# Mutations in a minibinder designed against YtrA

The target was the HTH-type transcriptional repressor YtrA from Eubacteriales.

Target sequence: MANDFSSNVPIYIQIMNDVKLKIVAGVWEPGQRLQSVRDLAVEFSVNPNTMQRALAELERDGLLYTERTSGRYVAQDHQKILKARSEMARQYTDNYYDAMEKLGYKRDEVIYIVTNKLDLIKGEGSNG

Starting minibinder sequence: DRERRFRRYTRRAERLADALLEEGDISFDYAFDQVYLLLDALGATDDDADDVSEWFFENYEDRFPSGRR

Computed backbone of the complex, before any changes:
């Protein structure tokens, strides 16, 4: 098995997120030509129609575009790429705060932990 | 009823594909994208679009250039 996909999220969304990360991180550069749908489907170990669905949604979001004769490319619109990066960062941050809240941390405690990169401070009498 | 929708959508996809083949020099990736957008415009459900897309890939991939030109 080449790739492990979560069973909780549709496979095409997981592909979208992986591709979006490559774009916003610059692994796939603006204007870069993508592999064919078939080659990408092989690389991701997914059905070609699932791959196409993910790519079509990314094109709808403006992160990819398709030329009639030569295929698909990473968008050159830096604003859309920066917007995608910011949205991903916001989502990661929200997920982190939600998880920490479930552990019982207040927002100010979470901010302190992130800023100082500290472990749990609760039970501060451990060195008493 | 799913089979009737499938036949209806594939007939429309065939007309689009034939027109693109007549145009010439169209990459498969572009043609596949155009079929997917057609299905979306027609209001196809996700399941219907998956069925037609799978059929299109299997029946049309070899009829278009690889998209490397």
């Amino acid at each position: 098995m080449a790739n492990d996909f979560s069973s909780n999220v549709p496979i095409y969304i997981q592909i979208m997120n992986d591709v979006k990360l490559k774009i916003v991180a610059g692994v796939w550069e603006p204007g870069q030509r993508l592999q064919s749908v078939r080659d990408l489907a092989v690389e991701f170990s997914v059905n070609p129609n699932t791959m196409q669905r993910a790519l079509a949604e990314l094109e709808r979001d403006g992160l990819l575009y398709t030329e009639r004769t030569s295929g698909r490319y990473v968008a050159q619109d830096h604003q859309k790429i920066l917007k995608a990066r910011s949205e991903m960062a916001r989502q990661y941050t929200d997920n982190y705060y939600d998880a920490m809240e479930k552990l019982g941390y207040k927002r100010d405690e979470v901010i302190y932990i992130v800023t100082n990169k500290l472990d749990l401070i609760k039970g501060e009498g451990s060195n008493g | 009823d799913r089979e009737r929708r499938f036949r209806r959508y594939t007939r429309r996809a065939e007309r689009l594909a034939d027109a693109l083949l007549e145009e010439g020099d169209i990459s498969f990736d572009y043609a596949f994208d155009q079929v997917y957008l057609l299905l979306d415009a027609l209001g196809a459900t996700d399941d219907d679009a998956d069925d037609v897309s799978e059929w299109f890939f299997e029946n049309y991939e070899d009829r278009f250039p690889s998209g490397r030109r």

All structures and all effects on binding were computed, not measured.

## p.Asp25Glu

The p.Asp25Glu mutant was predicted to bind the target about as well as the starting design, which remained the running best. Either acidic side chain at this binder loop position only grazed target Arg68 and Thr69, so the extra methylene added no useful contact.

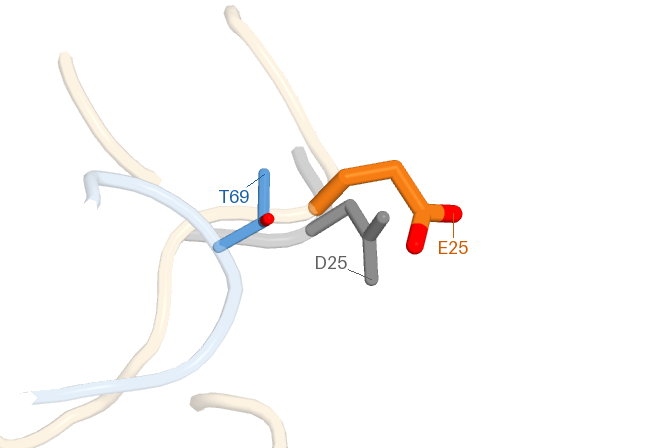
p.Asp25Glu beside target Thr69, with the old side chain gray, the new one orange and the target residue blue. Dashes in these pictures mark polar contacts in a single prediction; the discussion ignores those that don't recur across predictions.

## p.Asp29His

Compared with the running best, p.Asp29His showed a predicted loss of affinity and was discarded. In binder helix 2, Asp29 had rested against target Ser36 and Val37 and hydrogen-bonded to the Val37 backbone. The mutant could not be placed reliably, but a bulkier, largely neutral ring was plausibly a poor substitute for that carboxylate.

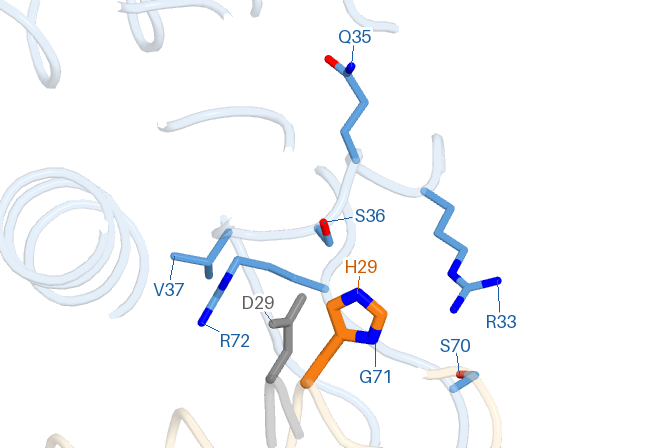
p.Asp29His among target Ser36, Val37, Arg72 and their neighbors.

## p.Asp33Leu

With p.Asp33Leu, the modelled hold on the target tightened greatly, and the mutant became the running best. Asp33, in binder helix 2, had formed a salt bridge with target Arg72 but lay near the similarly charged Glu59. Leucine instead nestled against target Gln52 and Thr66. Relief of the repulsion and added nonpolar contact apparently outweighed the lost bridge.

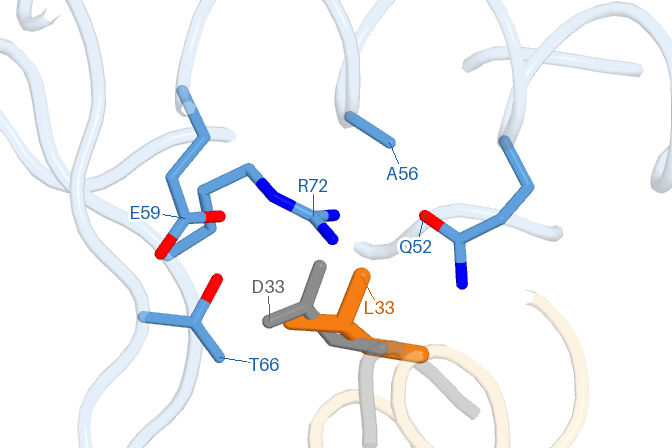
p.Asp33Leu with target Gln52, Ala56, Glu59, Thr66 and Arg72.

## p.Tyr30Glu/p.Leu33Ile/p.Ser53His

For p.Tyr30Glu/p.Leu33Ile/p.Ser53His, predicted binding deteriorated sharply, and the mutant was dropped. Binder Tyr30, in helix 2, had lain against target Thr66 and Arg68 and hydrogen-bonded to the latter. Leu33 had contacted target Gln52 and Thr66, and Ser53, in helix 3, had hydrogen-bonded to target Asn49. The mutant gave no dependable binding geometry, and the effects of losing the ring, branching the side chain at 33 and enlarging 53 could not be separated.

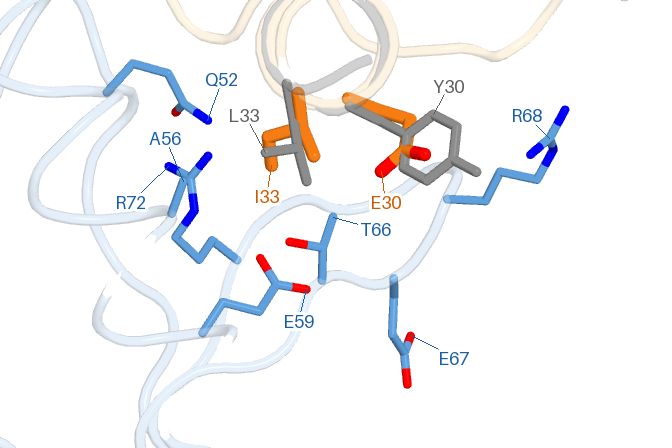
p.Leu33Ile and p.Tyr30Glu near target Gln52, Thr66 and Arg68.

## p.Ser27Met/p.Phe32Leu/p.Leu37Phe

According to the prediction, p.Ser27Met/p.Phe32Leu/p.Leu37Phe made the binder better at holding the target, and all three mutations were carried forward. In the binder loop, Met27 kept the main-chain hydrogen bond with target Arg68, gave up serine's additional bond to that backbone, and spread across Arg68, Thr69 and Ser70. In helix 2, Leu32 retained target Gln52 but lost phenylalanine's contacts with Val37 and Pro48. Phe37 reached target Glu59 and Arg60, where leucine had made no persistent contact.

Nearby, binder Asp29 gained a salt bridge with target Arg72, Leu33 exchanged Thr66 for Glu59, and Tyr36 left Gln52 and hydrogen-bonded to Glu57. Broader nonpolar coverage may have helped, but no single mutation could be credited.

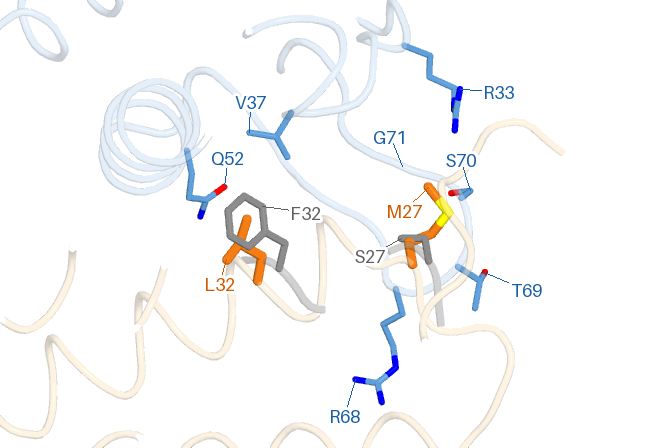
p.Ser27Met and p.Phe32Leu with target Val37, Gln52 and Arg68 to Gly71.

## p.Glu54Ile/p.Arg68Gln

The p.Glu54Ile/p.Arg68Gln mutant was computed to be about as good a binder as the running best and was not retained. In binder helix 3, Ile54 leaned on target Asn49, which glutamate had only brushed. In the binder's tail, residue 68 moved from slight contact with target Asp39 to slight contact with Arg33 through Ser36. Binder Asp50 lost its backbone hydrogen bond to Asn49, and Phe57 its contact with target Arg38, possibly offsetting any gain.

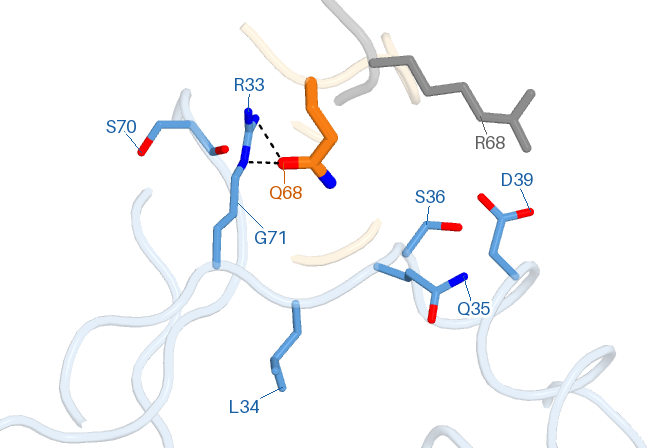
The binder's p.Arg68Gln near target Arg33 to Ser36 and Asp39.

## p.Asp50Asn

Relative to the running best, p.Asp50Asn showed essentially no change in predicted affinity and was set aside. Asp50, in binder helix 3, had made a salt bridge with target Arg53 and a backbone hydrogen bond to Asn49. The neutral amide merely skimmed Asn49, suggesting that those interactions contributed little net binding.

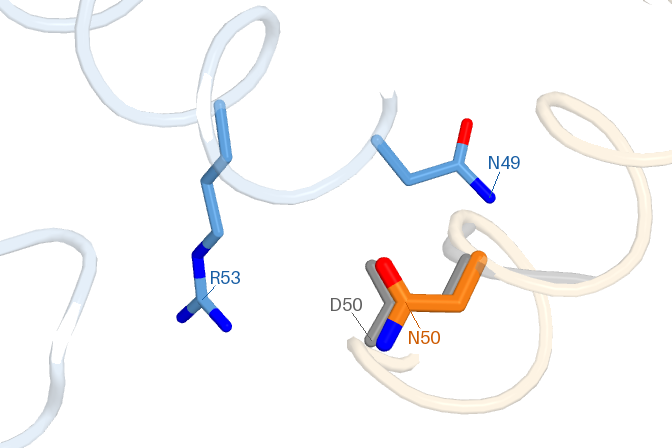
p.Asp50Asn with target Asn49 and Arg53.

## p.Tyr36Leu/p.Gly67Glu

With p.Tyr36Leu/p.Gly67Glu, the predicted hold loosened, and neither mutation was kept. Tyr36, in binder helix 2, had covered target Ala56 and hydrogen-bonded to Glu57, whereas leucine, shorter and without a hydroxyl, contacted Gln52. In the tail, Gly67 had lacked a stable partner. Glu67 formed a salt bridge with target Arg33 but approached the acidic Asp39. Binder Ser53 also gained a hydrogen bond to target Asn49. Either the missing tyrosine or the new repulsion could have outweighed these additions.

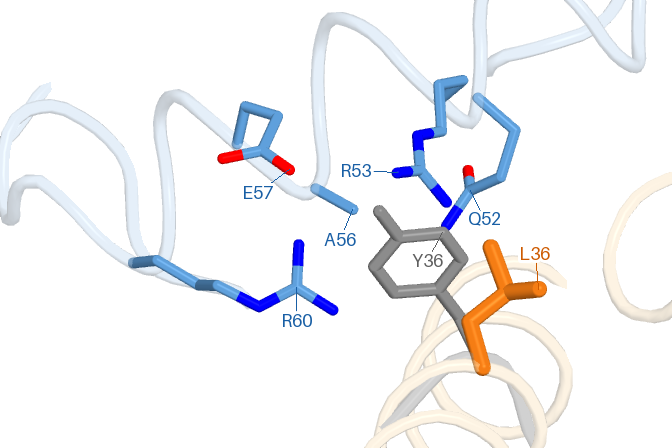
p.Tyr36Leu facing target Gln52, Arg53, Ala56, Glu57 and Arg60.

## p.Leu32Phe/p.Gly67Arg

For p.Leu32Phe/p.Gly67Arg, modelled binding deteriorated, and the running best stood. Restored binder Phe32 added contact with target Val37 and a backbone hydrogen bond to Gln52. Arg67 reached target Ser70 and bonded to its backbone, but also pressed its positive charge against target Arg33. Binder Asp50 lost its salt bridge with target Arg53, and Phe57 lost contact with Val37. Repulsion in the tail or crowding around Val37 may have been responsible.

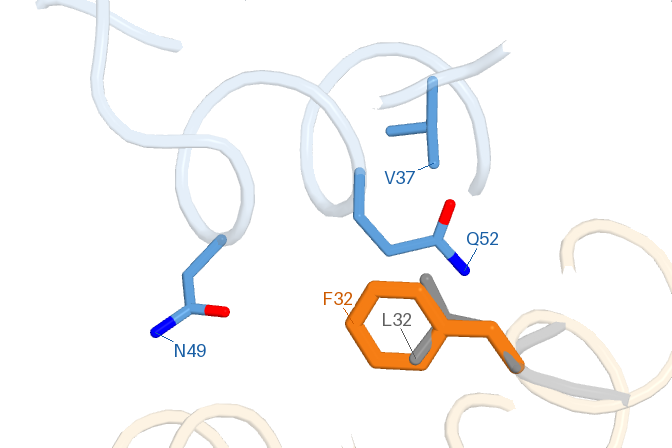
p.Leu32Phe with target Val37, Asn49 and Gln52.

## p.Glu23Asp/p.Glu54Asp

By the prediction, p.Glu23Asp/p.Glu54Asp left the binder no better or worse at holding the target, and it was not adopted. In binder helix 1, the shorter Asp23 preserved the salt bridge with target Arg68, suggesting that either acid could serve. Asp54 gained a hydrogen bond to target Asn49, and binder Met27 extended to target Gly71, without evident benefit.

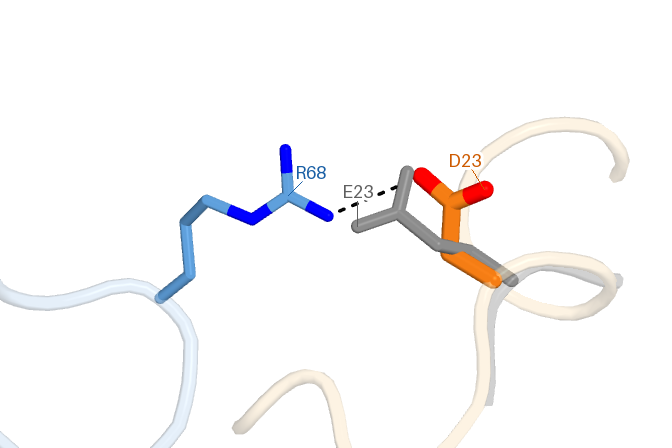
p.Glu23Asp beside target Arg68.

## p.Asp29Glu/p.Glu61Gln

The p.Asp29Glu/p.Glu61Gln mutant was predicted to be a far worse binder than the running best and was rejected. Binder Glu29 reproduced aspartate's interactions with target Ser36, Val37 and Arg72. In helix 3, Glu61 had lain along target Arg38 in a salt bridge, while neutral Gln61 scarcely reached it. The lost charge pair was the more visible explanation, although strain from the longer residue 29 could not be excluded.

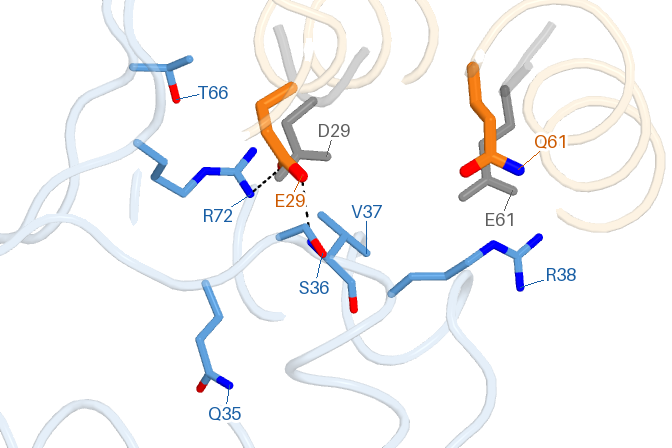
p.Asp29Glu and p.Glu61Gln with target Ser36, Val37, Arg38 and Arg72.

## p.Leu32Ser/p.Phe57Met

Compared with the running best, p.Leu32Ser/p.Phe57Met showed a large loss of computed affinity and was discarded. Small, polar Ser32 nearly lost the binder's contact with target Gln52. In helix 3, Phe57 had spanned target Val37, Arg38 and Pro48, but methionine kept only Pro48. Both mutations thinned the nonpolar cover over this patch, which a new contact between binder Met27 and target Gly71 evidently did not offset.

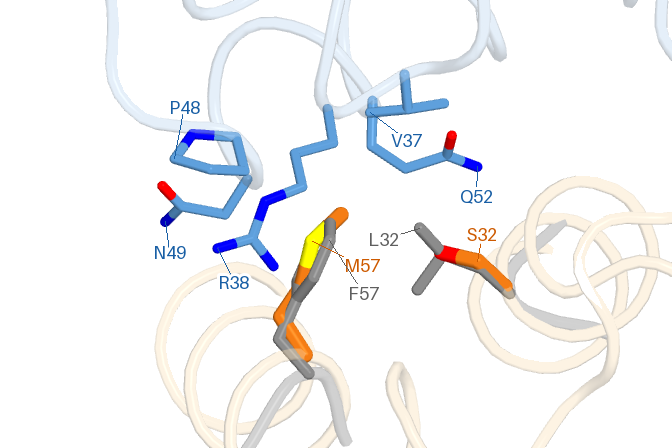
p.Phe57Met and p.Leu32Ser with target Val37, Arg38, Pro48 and Gln52.

## p.Glu22Ala/p.Ser53Ile

With p.Glu22Ala/p.Ser53Ile, the predicted hold tightened, and this mutant became the running best. Residue 22, in binder helix 1, had no lasting target contact before or after. Ile53 settled against target Asn49, which serine had only grazed in the preceding running best, while binder Asp50 lost its salt bridge with target Arg53. The isoleucine offered the more direct explanation, but alanine might also have helped by stabilizing its helix.

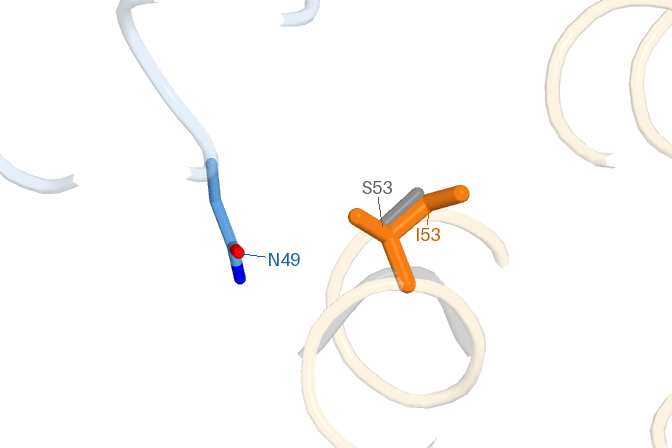
p.Ser53Ile against target Asn49.

## p.Asp50Ala/p.Gly67Ala

For p.Asp50Ala/p.Gly67Ala, predicted binding held steady, and the mutations were not carried forward. Binder Ala50 kept the backbone hydrogen bond to target Asn49, again suggesting that the carboxylate was dispensable. Ala67 lost glycine's faint contact with target Arg33, and binder Phe37 picked up contact with target Glu59. Unlike the mutants with a charged residue at 67, this one incurred no apparent penalty.

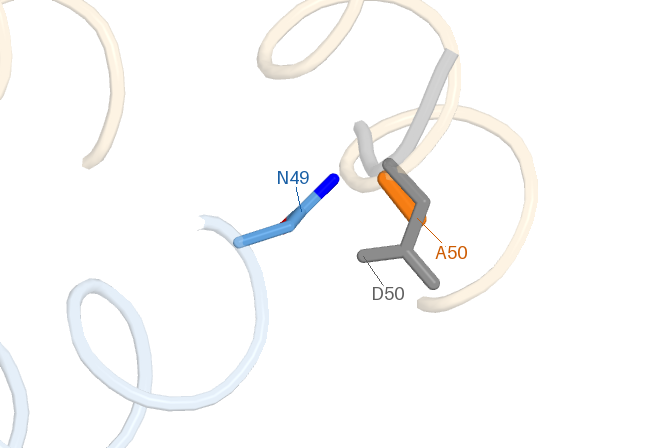
p.Asp50Ala beside target Asn49.

## p.Tyr30His

According to the prediction, p.Tyr30His made the binder worse at holding the target, and tyrosine was retained. Binder His30 still lay against target Thr66 and Arg68 but lacked the hydrogen bond to Arg68. This lone mutation suggested that the reach and hydroxyl of tyrosine mattered beyond simply supplying a ring.

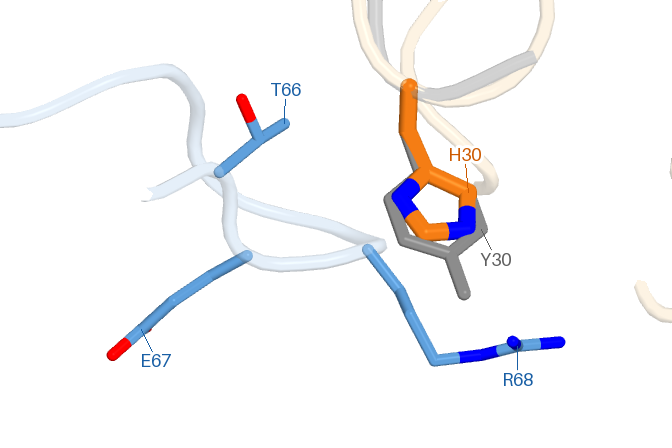
p.Tyr30His with target Thr66, Glu67 and Arg68.

## p.Glu54Lys

The p.Glu54Lys mutant was predicted to bind about as well as the running best and was not kept. Both binder side chains made only glancing contact with target Asn49. Tolerance of a charge reversal agreed with the earlier isoleucine and aspartate mutants in marking position 54 as peripheral.

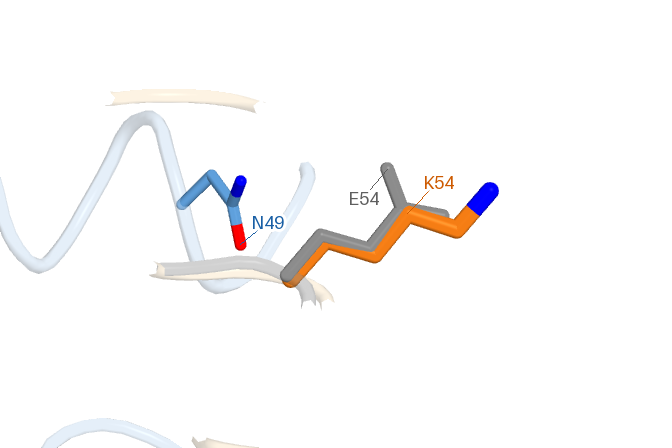
p.Glu54Lys near target Asn49.

## p.Met27Lys/p.Tyr30Gln/p.Glu54Tyr

Relative to the running best, p.Met27Lys/p.Tyr30Gln/p.Glu54Tyr showed a steep loss of predicted affinity and was dropped. Binder Met27 and Tyr30 had together engaged the target hairpin from Thr66 to Ser70, while Glu54 had hardly met Asn49. The mutant's placement was too uncertain to assign contacts. Removing the ring and putting a positive charge near target Arg68 were both plausible causes, though neither was isolated here.

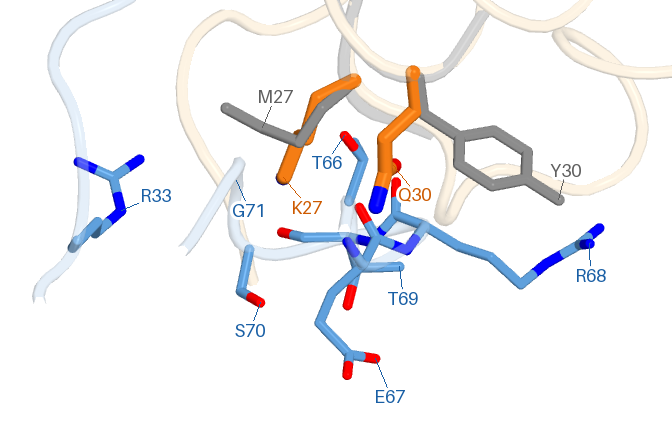
p.Met27Lys and p.Tyr30Gln, overlaid on the earlier design's pose, with target Arg33 and Thr66 to Gly71.

## p.Tyr30Arg

With p.Tyr30Arg, the modelled hold loosened greatly, and the running best was unchanged. Binder Arg30 still contacted target Thr66 and Arg68, but traded the hydrogen bond to Arg68 for one to the Thr66 backbone. A flexible cation beside a target arginine probably made a poor replacement for the aromatic ring.

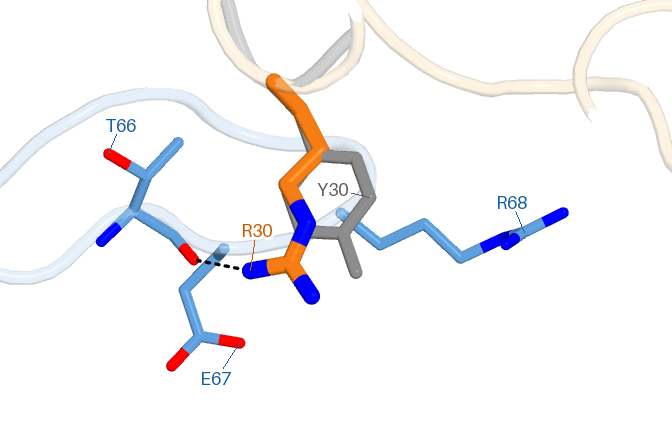
p.Tyr30Arg with target Thr66, Glu67 and Arg68.

## Final design and target preferences

The overall best design carried p.Glu22Ala/p.Ser27Met/p.Phe32Leu/p.Asp33Leu/p.Leu37Phe/p.Ser53Ile. It was predicted to bind far better than the starting design, with a confidently modelled interface.

Final minibinder sequence: DRERRFRRYTRRAERLADALLAEGDIMFDYALLQVYFLLDALGATDDDADDVIEWFFENYEDRFPSGRR

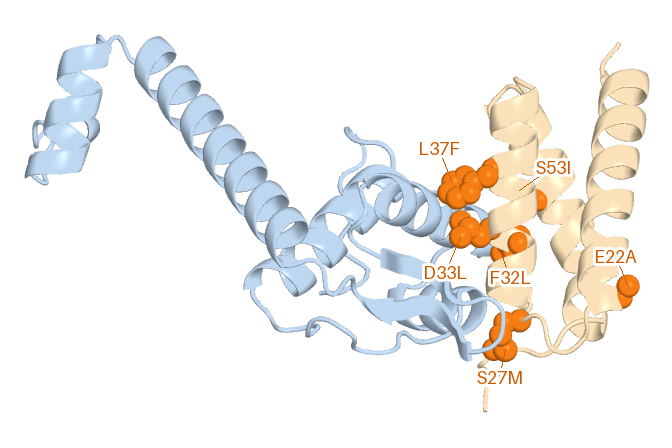
The final complex, with the target pale blue, the binder pale orange and side chains that differ from the start as orange spheres.

The predictions favored a largely nonpolar binder face bordered by acids that met the target's arginines. The best-isolated preferences were leucine over aspartate at binder position 33, beside target Ala56 and Glu59, and tyrosine at 30, against target Thr66 and Arg68. Every mutant that replaced Tyr30 fared worse. Combined mutations gave less direct support for binder Met27 on the target hairpin, Leu32 and Phe57 over the Val37, Pro48 and Gln52 patch, Tyr36 by Ala56 and Glu57, Phe37 on Arg60, and Ile53 on Asn49.

Among the binder's acids, the predictions favored keeping Asp29, by the target's Val37 backbone and Arg72, and probably Glu61, paired with Arg38. Either acid served at 23 opposite target Arg68. Binder Asp40 and Asp46 paired with target Arg60 and Arg53, respectively, but were not tested. Binder positions 25, 50 and 54 tolerated change without predicted gain.

The predictions disfavored placing like charges together, as with an acid at binder 33 near target Glu59 or arginine at 30 near target Arg68, and possibly either charge at 67. They also weighed against histidine at 29 and against combinations that replaced the interface's aromatic and nonpolar residues with polar ones.